# Tuning a nanobody against a bacterial acyl carrier protein

The target was a bacterial acyl carrier protein: MNSMHAEIRSFVVTNFLFGDTSRAPGDADSLLATGVVDSTGVLELVEFLEGDLGVPVADHETVPANLDSIDNIARFVDKKRAGVSA

The starting binder was a 126-residue nanobody: QVQLVESGGGLVQPGGSLRLSCAASGSTSKYTVMGWYRQAPGKQRELVAHITTRGRTLYADSVKGRFTISRDNAKNTVYLQMNSLKPEDTAVYYCNEFYVVPAPSNPGALELYESWGQGTQVTVSS

This is the structural model for those sequences.
């Protein structure tokens, strides 16, 4: 698995789960439905994307298709780095 | 290697306040948890508070509403503001920092890396 998935997974487990690896989500698991990302967590995720990965996130891009799993986030990052609007 | 240096402990009367500081050097991760644990004589070390790089916090029930954790990422320093101190808060307070990465030998597994300070004594006594 590529380093992008690994970096996203590390952030999710560290930031939202305080390092509890027993609760680590699978790459396709819904972050919202599993409760890993809560009501304030979407903003923290956007800040991670913009501040740590250098990926600008427009308001209209803050949707589950882009953000609701590690897989979705990785695909969104790939699209943005290739210059494709999500 | 990460080094953690605590300061700010001391003797205080019940109802008083102290502010602990812990500076970390040598950290290699962008996404860490810093925090405070405490250990009273004859007891197990217990969590006091955690804070993530993004400011997400977790508090032990026994300190909620009285203690506030904060961090300054530019200084890689965590603080614990302790108000309304009680004799039960008497303990050695330890700073820690940890993060989680994929294990090198098994990329599907996660590995926790953590460091601890040497501790600072807090004594709440009349």
């Amino acid at each position: 698995m590529n380093s992008m998935h690994a970096e996203i997974r590390s952030f999710v487990v560290t930031n939202f789960l305080f390092g509890d690896t027993s609760r680590a989500p699978g790459d396709a698991d819904s972050l919202l439905a599993t409760g890993v990302v809560d009501s304030t967590g979407v903003l923290e995720l956007v800040e991670f994307l913009e501040g740590d990965l250098g990926v600008p996130v427009a308001d209209h891009e803050t949707v589950p298709a882009n953000l609701d799993s590690i897989d979705n986030i990785a695909r969104f990052v790939d699209k943005k780095r290739a210059g494709v609007s999500a | 290697q990460v080094q953690l240096v605590e300061s700010g402990g001391g003797l205080v009367q019940p109802g008083g306040s102290l502010r602990l500081s812990c500076a970390a050097s040598g950290s290699t991760s962008k996404y860490t948890v810093m925090g405070w644990y405490r250990q009273a004589p004859g007891k197990q070390r217990e969590l006091v508070a955690h804070i993530t790089t993004r400011g997400r916090t977790l508090y032990a029930d026994s300190v909620k509403g009285r203690f506030t954790i904060s961090r300054d990422n530019a200084k890689n320093t965590v603080y614990l503001q302790m108000n309304s101190l009680k004799p039960e808060d008497t303990a050695v307070y330890y700073c820690n920092e940890f993060y989680v990465v994929p294990a090198p030998s098994n990329p599907g597994a996660l590995e926790l890396y953590e460091s601890w300070g040497q501790g600072t004594q807090v004594t709440v006594s009349s």

The site covered a helical stretch of the target from Ala6 to Phe16, a loop bearing Phe18, and a largely acidic patch including Asp38, Glu44, Glu47 and Asp52. All three of the nanobody's binding loops (CDRs) reached it. Numbering runs sequentially along each chain, without an antibody scheme.

Every structure and effect on binding here was a computational call, with nothing measured. Each step made replacements in the best design so far, called the template.

## 1. Val33 in CDR1

With isoleucine in place of Val33, the binder was predicted to bind more weakly than the template. Both side chains rested against the target's Thr14 and Phe18, so the extra carbon bought no new contact. The binder's Tyr31 also lost its hydrogen bond to the target's Glu7, perhaps because the larger residue nudged the loop.

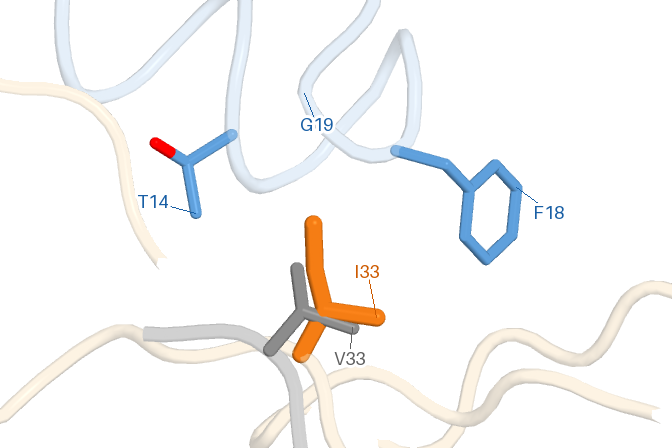
Isoleucine in place of Val33 near the target's Thr14 and Phe18, with the old side chain gray, the new one orange and target residues blue. The close-ups each come from a single predicted structure, whose polar contacts are dashed; the text follows the consensus of the predictions, so the two can differ.

## 2. Val100 in CDR3

Carrying serine in place of Val100, the binder underperformed the template in the prediction. Valine had nestled against the target's Val13, Gly19 and Thr21 while its backbone hydrogen-bonded to Ser10 and Thr14. Serine still bonded to both but gave up the packing, suggesting that this spot needed a nonpolar side chain.

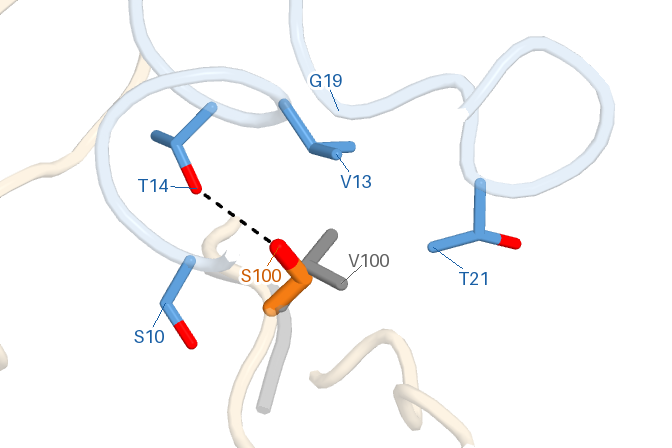
Serine in place of Val100, with the target's Ser10, Val13, Thr14, Gly19 and Thr21.

## 3. Thr32 in CDR1

Leucine in place of Thr32 came out below the template in predicted binding. Threonine had only grazed the target's Thr14, and the variant could not be placed reliably on the target, so the contacts offered no explanation.

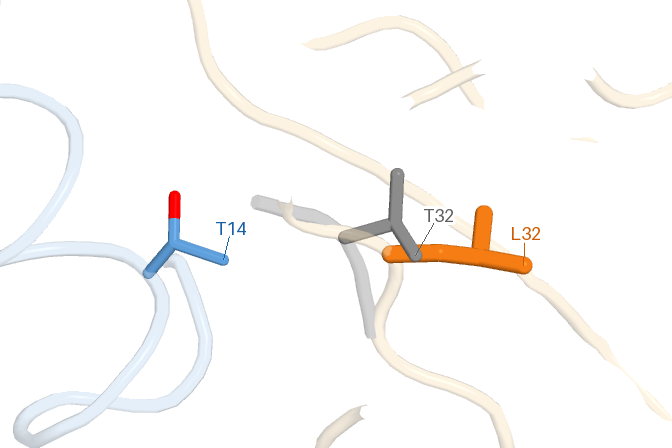
Leucine in place of Thr32, beside the target's Thr14.

## 4. Arg56 in CDR2

Aspartate in place of Arg56 looked like a major downgrade in silico. Arginine had lain against the target's Phe16 and Phe18 and formed salt bridges with Asp38 and Glu44. The variant had no dependable pose, but a short, negative side chain would plausibly forfeit that packing and repel both acids.

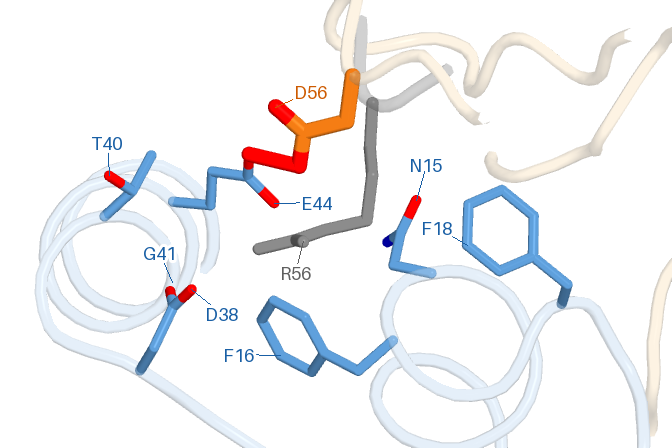
Aspartate in place of Arg56, with the target's Phe16, Phe18, Asp38 and Glu44.

## 5. Tyr31, Thr52 and Leu112

Histidine in place of Tyr31, tyrosine in place of Thr52 and glutamine in place of Leu112 were together predicted to make binding far weaker. On the target, Tyr31 had touched Glu7, Phe11, Phe48 and Asp52, Thr52 had hydrogen-bonded to Asn15 and touched Phe18, and Leu112 had merely brushed Gly19. No trustworthy complex emerged, and no single replacement could be blamed.

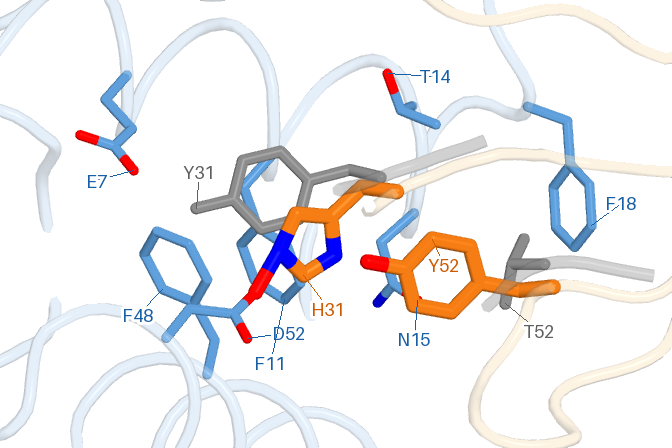
Histidine in place of Tyr31 and tyrosine in place of Thr52, near the target's Glu7, Phe11, Asn15 and Phe18.

## 6. Arg56 in CDR2

The affinity expected from valine in place of Arg56 trailed the template's by a wide margin, and the binding geometry was left uncertain. Valine brought no negative charge toward the target's Asp38 and Glu44, so losing arginine's reach and positive charge appeared costly even without repulsion.

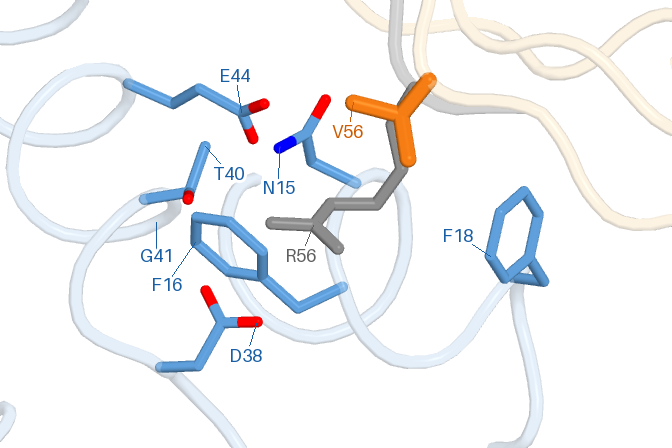
Valine in place of Arg56, with the target's Phe16, Phe18, Asp38 and Glu44.

## 7. Tyr31, Thr52 and Arg56

With threonine in place of Tyr31, isoleucine in place of Thr52 and methionine in place of Arg56, the binder was predicted to bind far more weakly. No pose was firm enough to read. Methionine is long but cannot form salt bridges with the target's acids, which fitted the earlier results at 56, though the other replacements may have contributed.

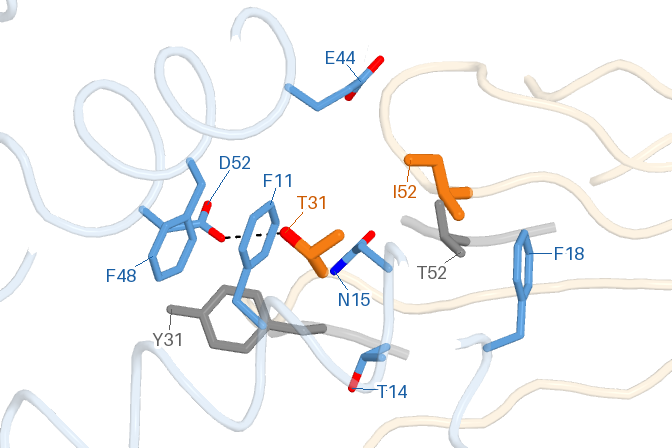
Threonine in place of Tyr31 and isoleucine in place of Thr52, near the target's Phe11, Asn15, Phe18 and Phe48.

## 8. Tyr31 in CDR1

Carrying serine in place of Tyr31, the binder roughly matched the template in predicted binding. Tyrosine's packing and its hydrogen bond to the target's Glu7 gave way to glancing contact with Phe11 and Thr14. Hydrogen bonds from the binder's Arg54 to the target's Glu47 backbone, and from its Val100 backbone to the target's Ser10, also vanished. The ring apparently mattered less than its contacts implied, and tyrosine stayed.

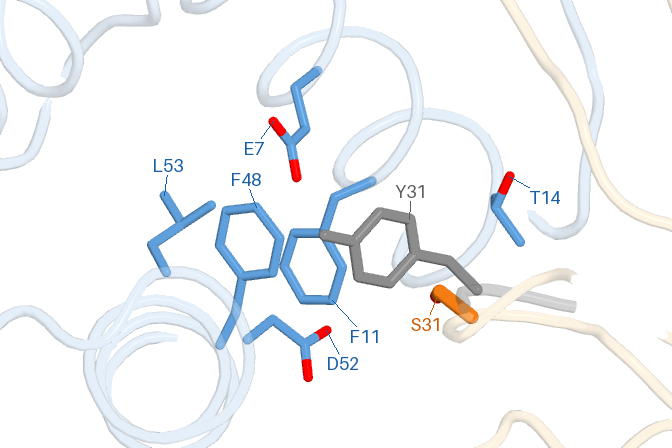
Serine in place of Tyr31, with the target's Glu7, Phe11, Thr14, Phe48 and Asp52.

## 9. Thr52 in CDR2

The binder bearing valine in place of Thr52 performed like the template in the model. Valine, similar in shape but lacking the hydroxyl, still met the target's Asn15 and Phe18 without the hydrogen bond to Asn15. The binder's Val33 and Arg54 slipped away from the target's Thr14 and Asn15, respectively. Shape seemed more important here than the bond, and threonine was retained.

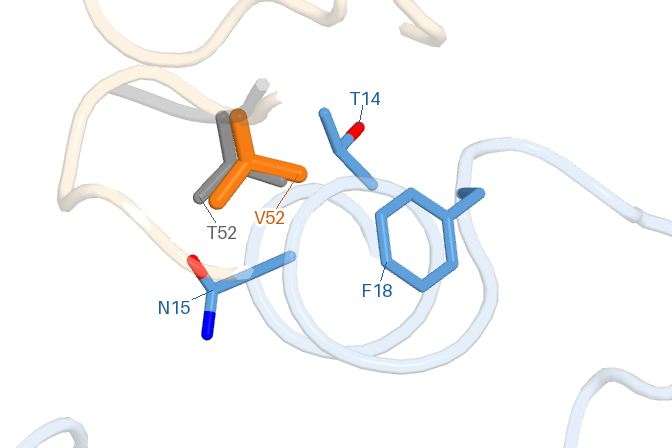
Valine in place of Thr52, with the target's Thr14, Asn15 and Phe18.

## 10. Arg54 in CDR2

Leucine in place of Arg54 looked like an upgrade in silico and entered the template. Arginine had touched the target's Phe11, Asn15 and Glu47, hydrogen-bonded to the Glu47 backbone and formed a salt bridge with Asp52. Leucine simply packed against Phe11, Glu44 and Glu47. A compact nonpolar group may have suited Phe11 and the acids' carbon stems better than a charge, which is costly to strip of water.

Elsewhere, the binder's Lys30 gained a hydrogen bond to the target's Gly51 backbone, while its Tyr31 lost the bond to Glu7. The binder's Val100 traded its bond to the target's Ser10 for packing.

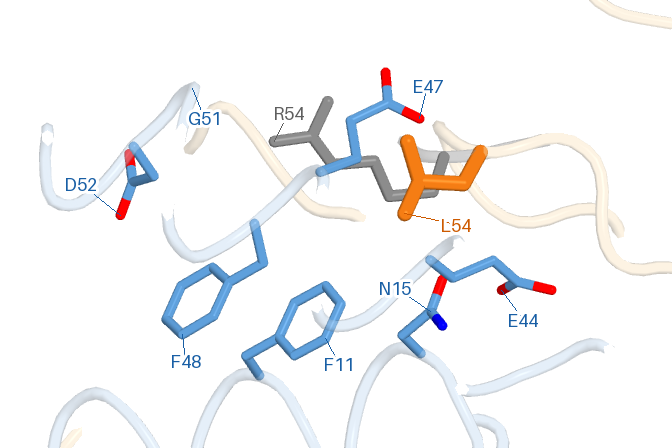
Leucine in place of Arg54, with the target's Phe11, Glu44, Glu47 and Asp52.

## 11. Val101 in CDR3

Phenylalanine in place of Val101 was predicted to make the binder more potent at binding, and it was carried forward. Valine had hardly reached the target's Ser10, whereas the ring lay across Ala6, Glu7 and Ser10. Covering this unused stretch of helix was the likely source of the gain.

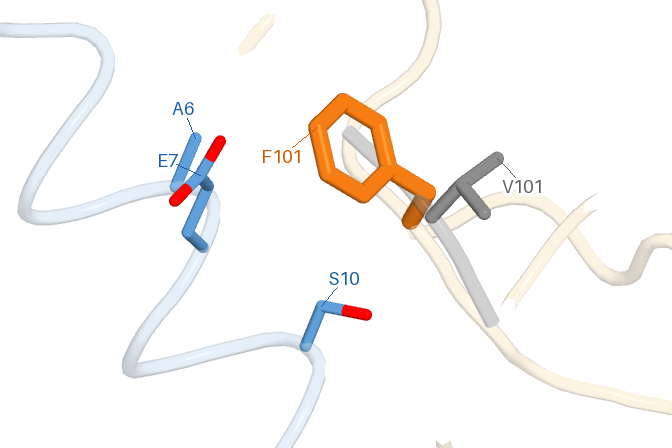
Phenylalanine in place of Val101, with the target's Ala6, Glu7 and Ser10.

## 12. Val33, Arg56 and Leu58

The affinity computed for tryptophan in place of Val33, glutamate in place of Arg56 and glycine in place of Leu58 fell far below the template's. All three original residues had touched the target's Phe18, and the variant found no convincing pose. Crowding at 33, charge reversal at 56 and lost packing at 58 were all plausible causes.

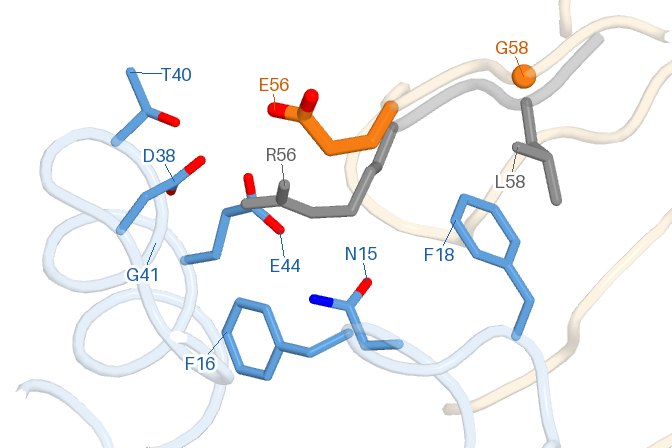
Glutamate in place of Arg56 and glycine in place of Leu58, laid onto the template's pose near the target's Phe18, Asp38 and Glu44.

## 13. Thr28, Tyr31 and Ala103

With serine in place of Thr28, glutamine in place of Tyr31 and leucine in place of Ala103, the binder was predicted to bind more strongly, and all three joined the template. Glutamine kept tyrosine's contact with the target's Phe11 and Asp52, dropped Phe48, and hydrogen-bonded to Asp52, a natural partner for an amide. The binder's Lys30 exchanged its bond to the target's Gly51 for contact with Asp52. Positions 28 and 103 had no lasting target contact before or after, but without separate tests the credit stayed with the trio.

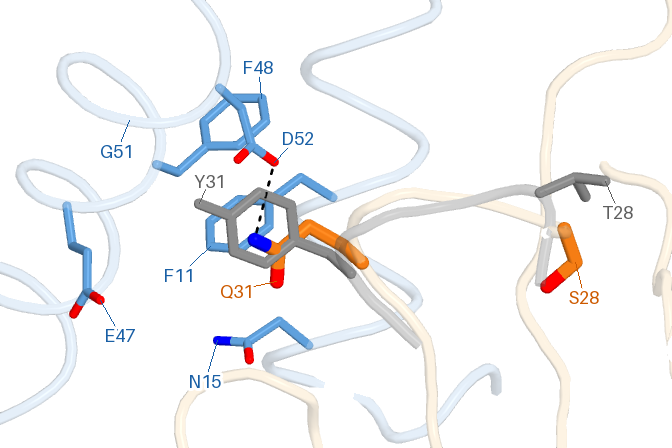
Glutamine in place of Tyr31 and serine in place of Thr28, with the target's Phe11, Phe48, Gly51 and Asp52.

## 14. Val33, Thr52 and Leu110

Carrying asparagine in place of Val33, tyrosine in place of Thr52 and glutamate in place of Leu110, the binder heavily underperformed the template in the prediction. Its placement was unresolved. The changes put a polar group and a bulky ring beside the target's Phe18, and a charge where leucine had covered Arg9, Val13 and Thr21. Any of these could have hurt.

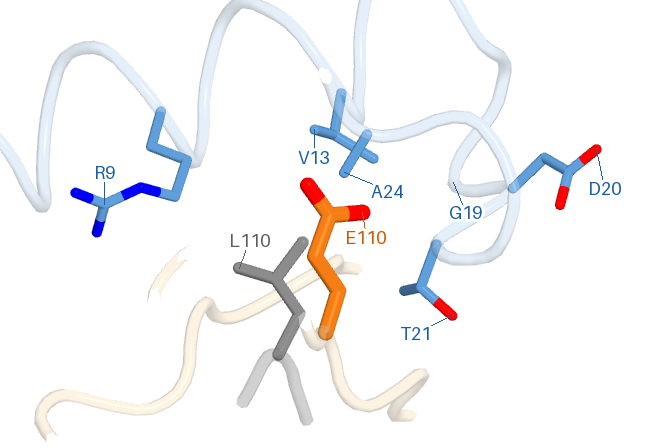
Glutamate in place of Leu110, laid onto the template's pose near the target's Arg9, Val13 and Thr21.

## 15. Pro102 in CDR3

The binder bearing arginine in place of Pro102 ranked far below the template in predicted binding. Proline had touched the target's Ala6 and Arg9, while arginine kept only Ala6. The binder's Phe101 also came away from the target's Ala6, Glu7 and Ser10. Proline's rigidity probably held that ring in position, and a positive charge near Arg9 may have added to the cost.

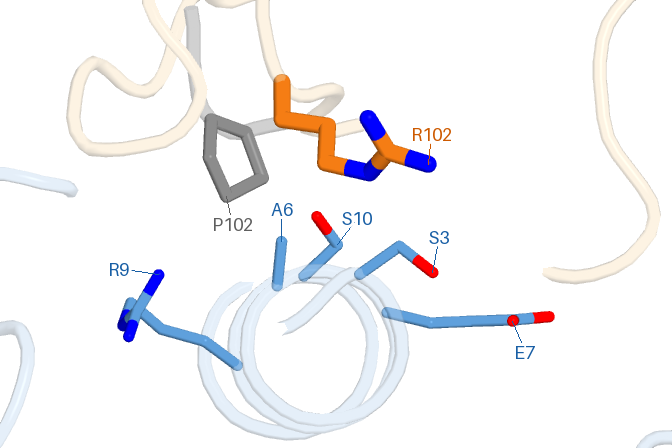
Arginine in place of Pro102, with the target's Ala6, Glu7, Arg9 and Ser10.

## 16. Lys30 in CDR1

Glutamate in place of Lys30 looked like a wash in silico, so lysine remained. Lysine had leaned on the target's Asp52 without a salt bridge, and glutamate set a like charge near that acid. Exposure to water may have softened the repulsion.

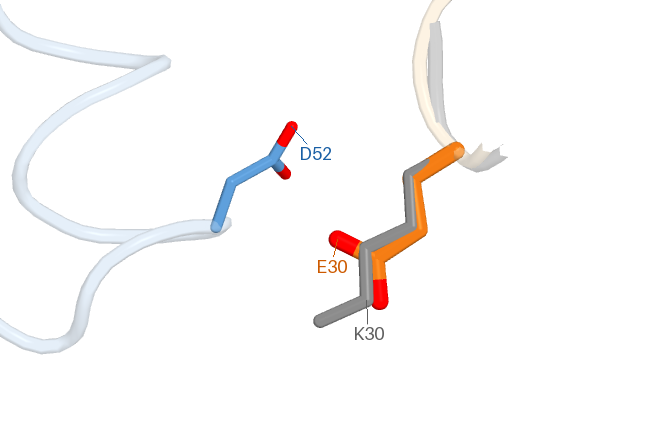
Glutamate in place of Lys30, beside the target's Asp52.

## 17. Leu54, Pro107 and Leu110

Methionine in place of Leu54, serine in place of Pro107 and isoleucine in place of Leu110 were predicted to leave the binder less potent. Methionine added the target's Asn15 and Phe48 to leucine's contacts, and isoleucine kept those at 110. Serine lost proline's backbone hydrogen bond to the target's Arg9, although the binder's Gly108 picked one up.

The binder's Phe98 gained contact with the target's Gly19, but its Phe101 left Ala6 and Glu7. Its Val100 again swapped a bond to the target's Ser10, which had returned in the template, for packing. A shifted CDR3 could explain the decline, though no replacement was isolated.

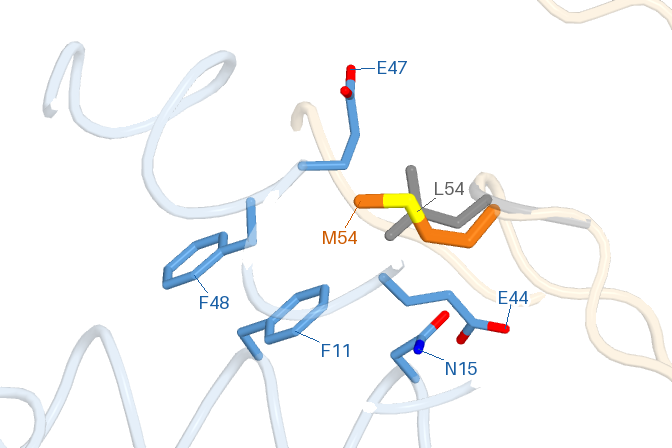
Methionine in place of Leu54, with the target's Phe11, Asn15, Glu44, Glu47 and Phe48.

## 18. Leu54 in CDR2

The affinity modelled for tyrosine in place of Leu54 trailed the template's. Tyrosine kept leucine's contacts, reached the target's Phe48 and hydrogen-bonded to Asp52, but the binder's Gln31 stopped packing against Asp52. As with arginine, a larger side chain reaching that acid did less well than leucine, here possibly by crowding a neighbor.

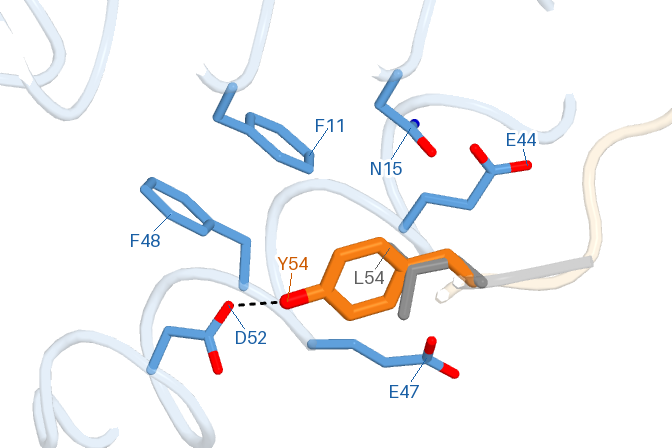
Tyrosine in place of Leu54, with the target's Phe11, Glu44, Glu47, Phe48 and Asp52.

## 19. Arg56 in CDR2

With serine in place of Arg56, the binder was predicted to bind more weakly than the template. Serine hydrogen-bonded to the target's Glu44 but lost the salt bridges and the packing on Phe16 and Phe18. That bond may have made the drop milder than with aspartate or valine, although those were tested in an earlier template.

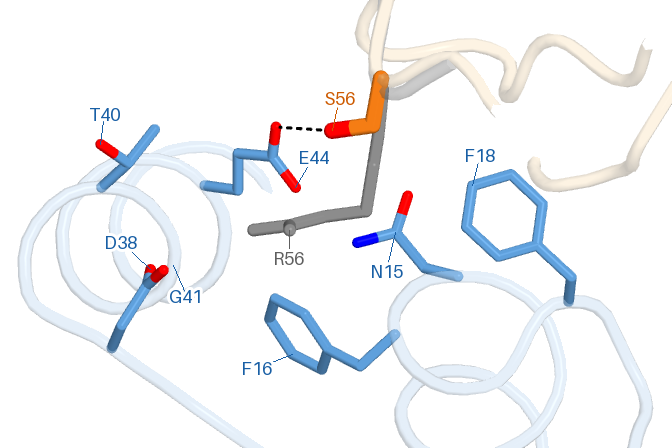
Serine in place of Arg56, with the target's Phe16, Phe18, Asp38 and Glu44.

## What this target wants from a binder

The best design came from step 13: QVQLVESGGGLVQPGGSLRLSCAASGSSSKQTVMGWYRQAPGKQRELVAHITTLGRTLYADSVKGRFTISRDNAKNTVYLQMNSLKPEDTAVYYCNEFYVFPLPSNPGALELYESWGQGTQVTVSS

It carried Ser28, Gln31, Leu54, Phe101 and Leu103. Its predicted binding was far better than the starting nanobody's, and its interface was modelled with confidence.

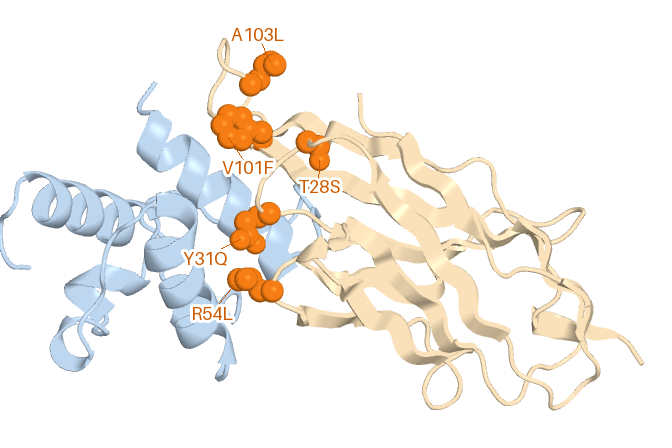
The whole complex, with the target pale blue, the binder pale orange and side chains that differ from the start as orange spheres.

The predictions favored arginine at binder position 56, long enough to lie on the target's Phe16 and Phe18 and charged to pair with Asp38 and Glu44. Every design without it fell behind. The binder's Val33, His50, Thr52, Leu58 and Phe98 also surrounded the target's Phe18, with valine preferred over isoleucine at 33 and as good as threonine at 52.

Along the target's first helix, the predictions favored a nonpolar CDR3: valine at 100 for packing alongside its backbone hydrogen bonds, an aromatic ring at 101, and proline at 102. The binder's Pro107 and Leu110 completed that surface, though neither was tested alone.

Near the target's Phe11, they favored compact, nonpolar leucine at binder position 54. Position 31 accepted serine, and glutamine there was part of an improved combination, while 30 tolerated either charge.

The changes to avoid, by these predictions, were removing the arginine at 56, shrinking Val100 to a polar residue, enlarging residues 32, 33 or 54, and disturbing the loop that held Phe101 against the helix.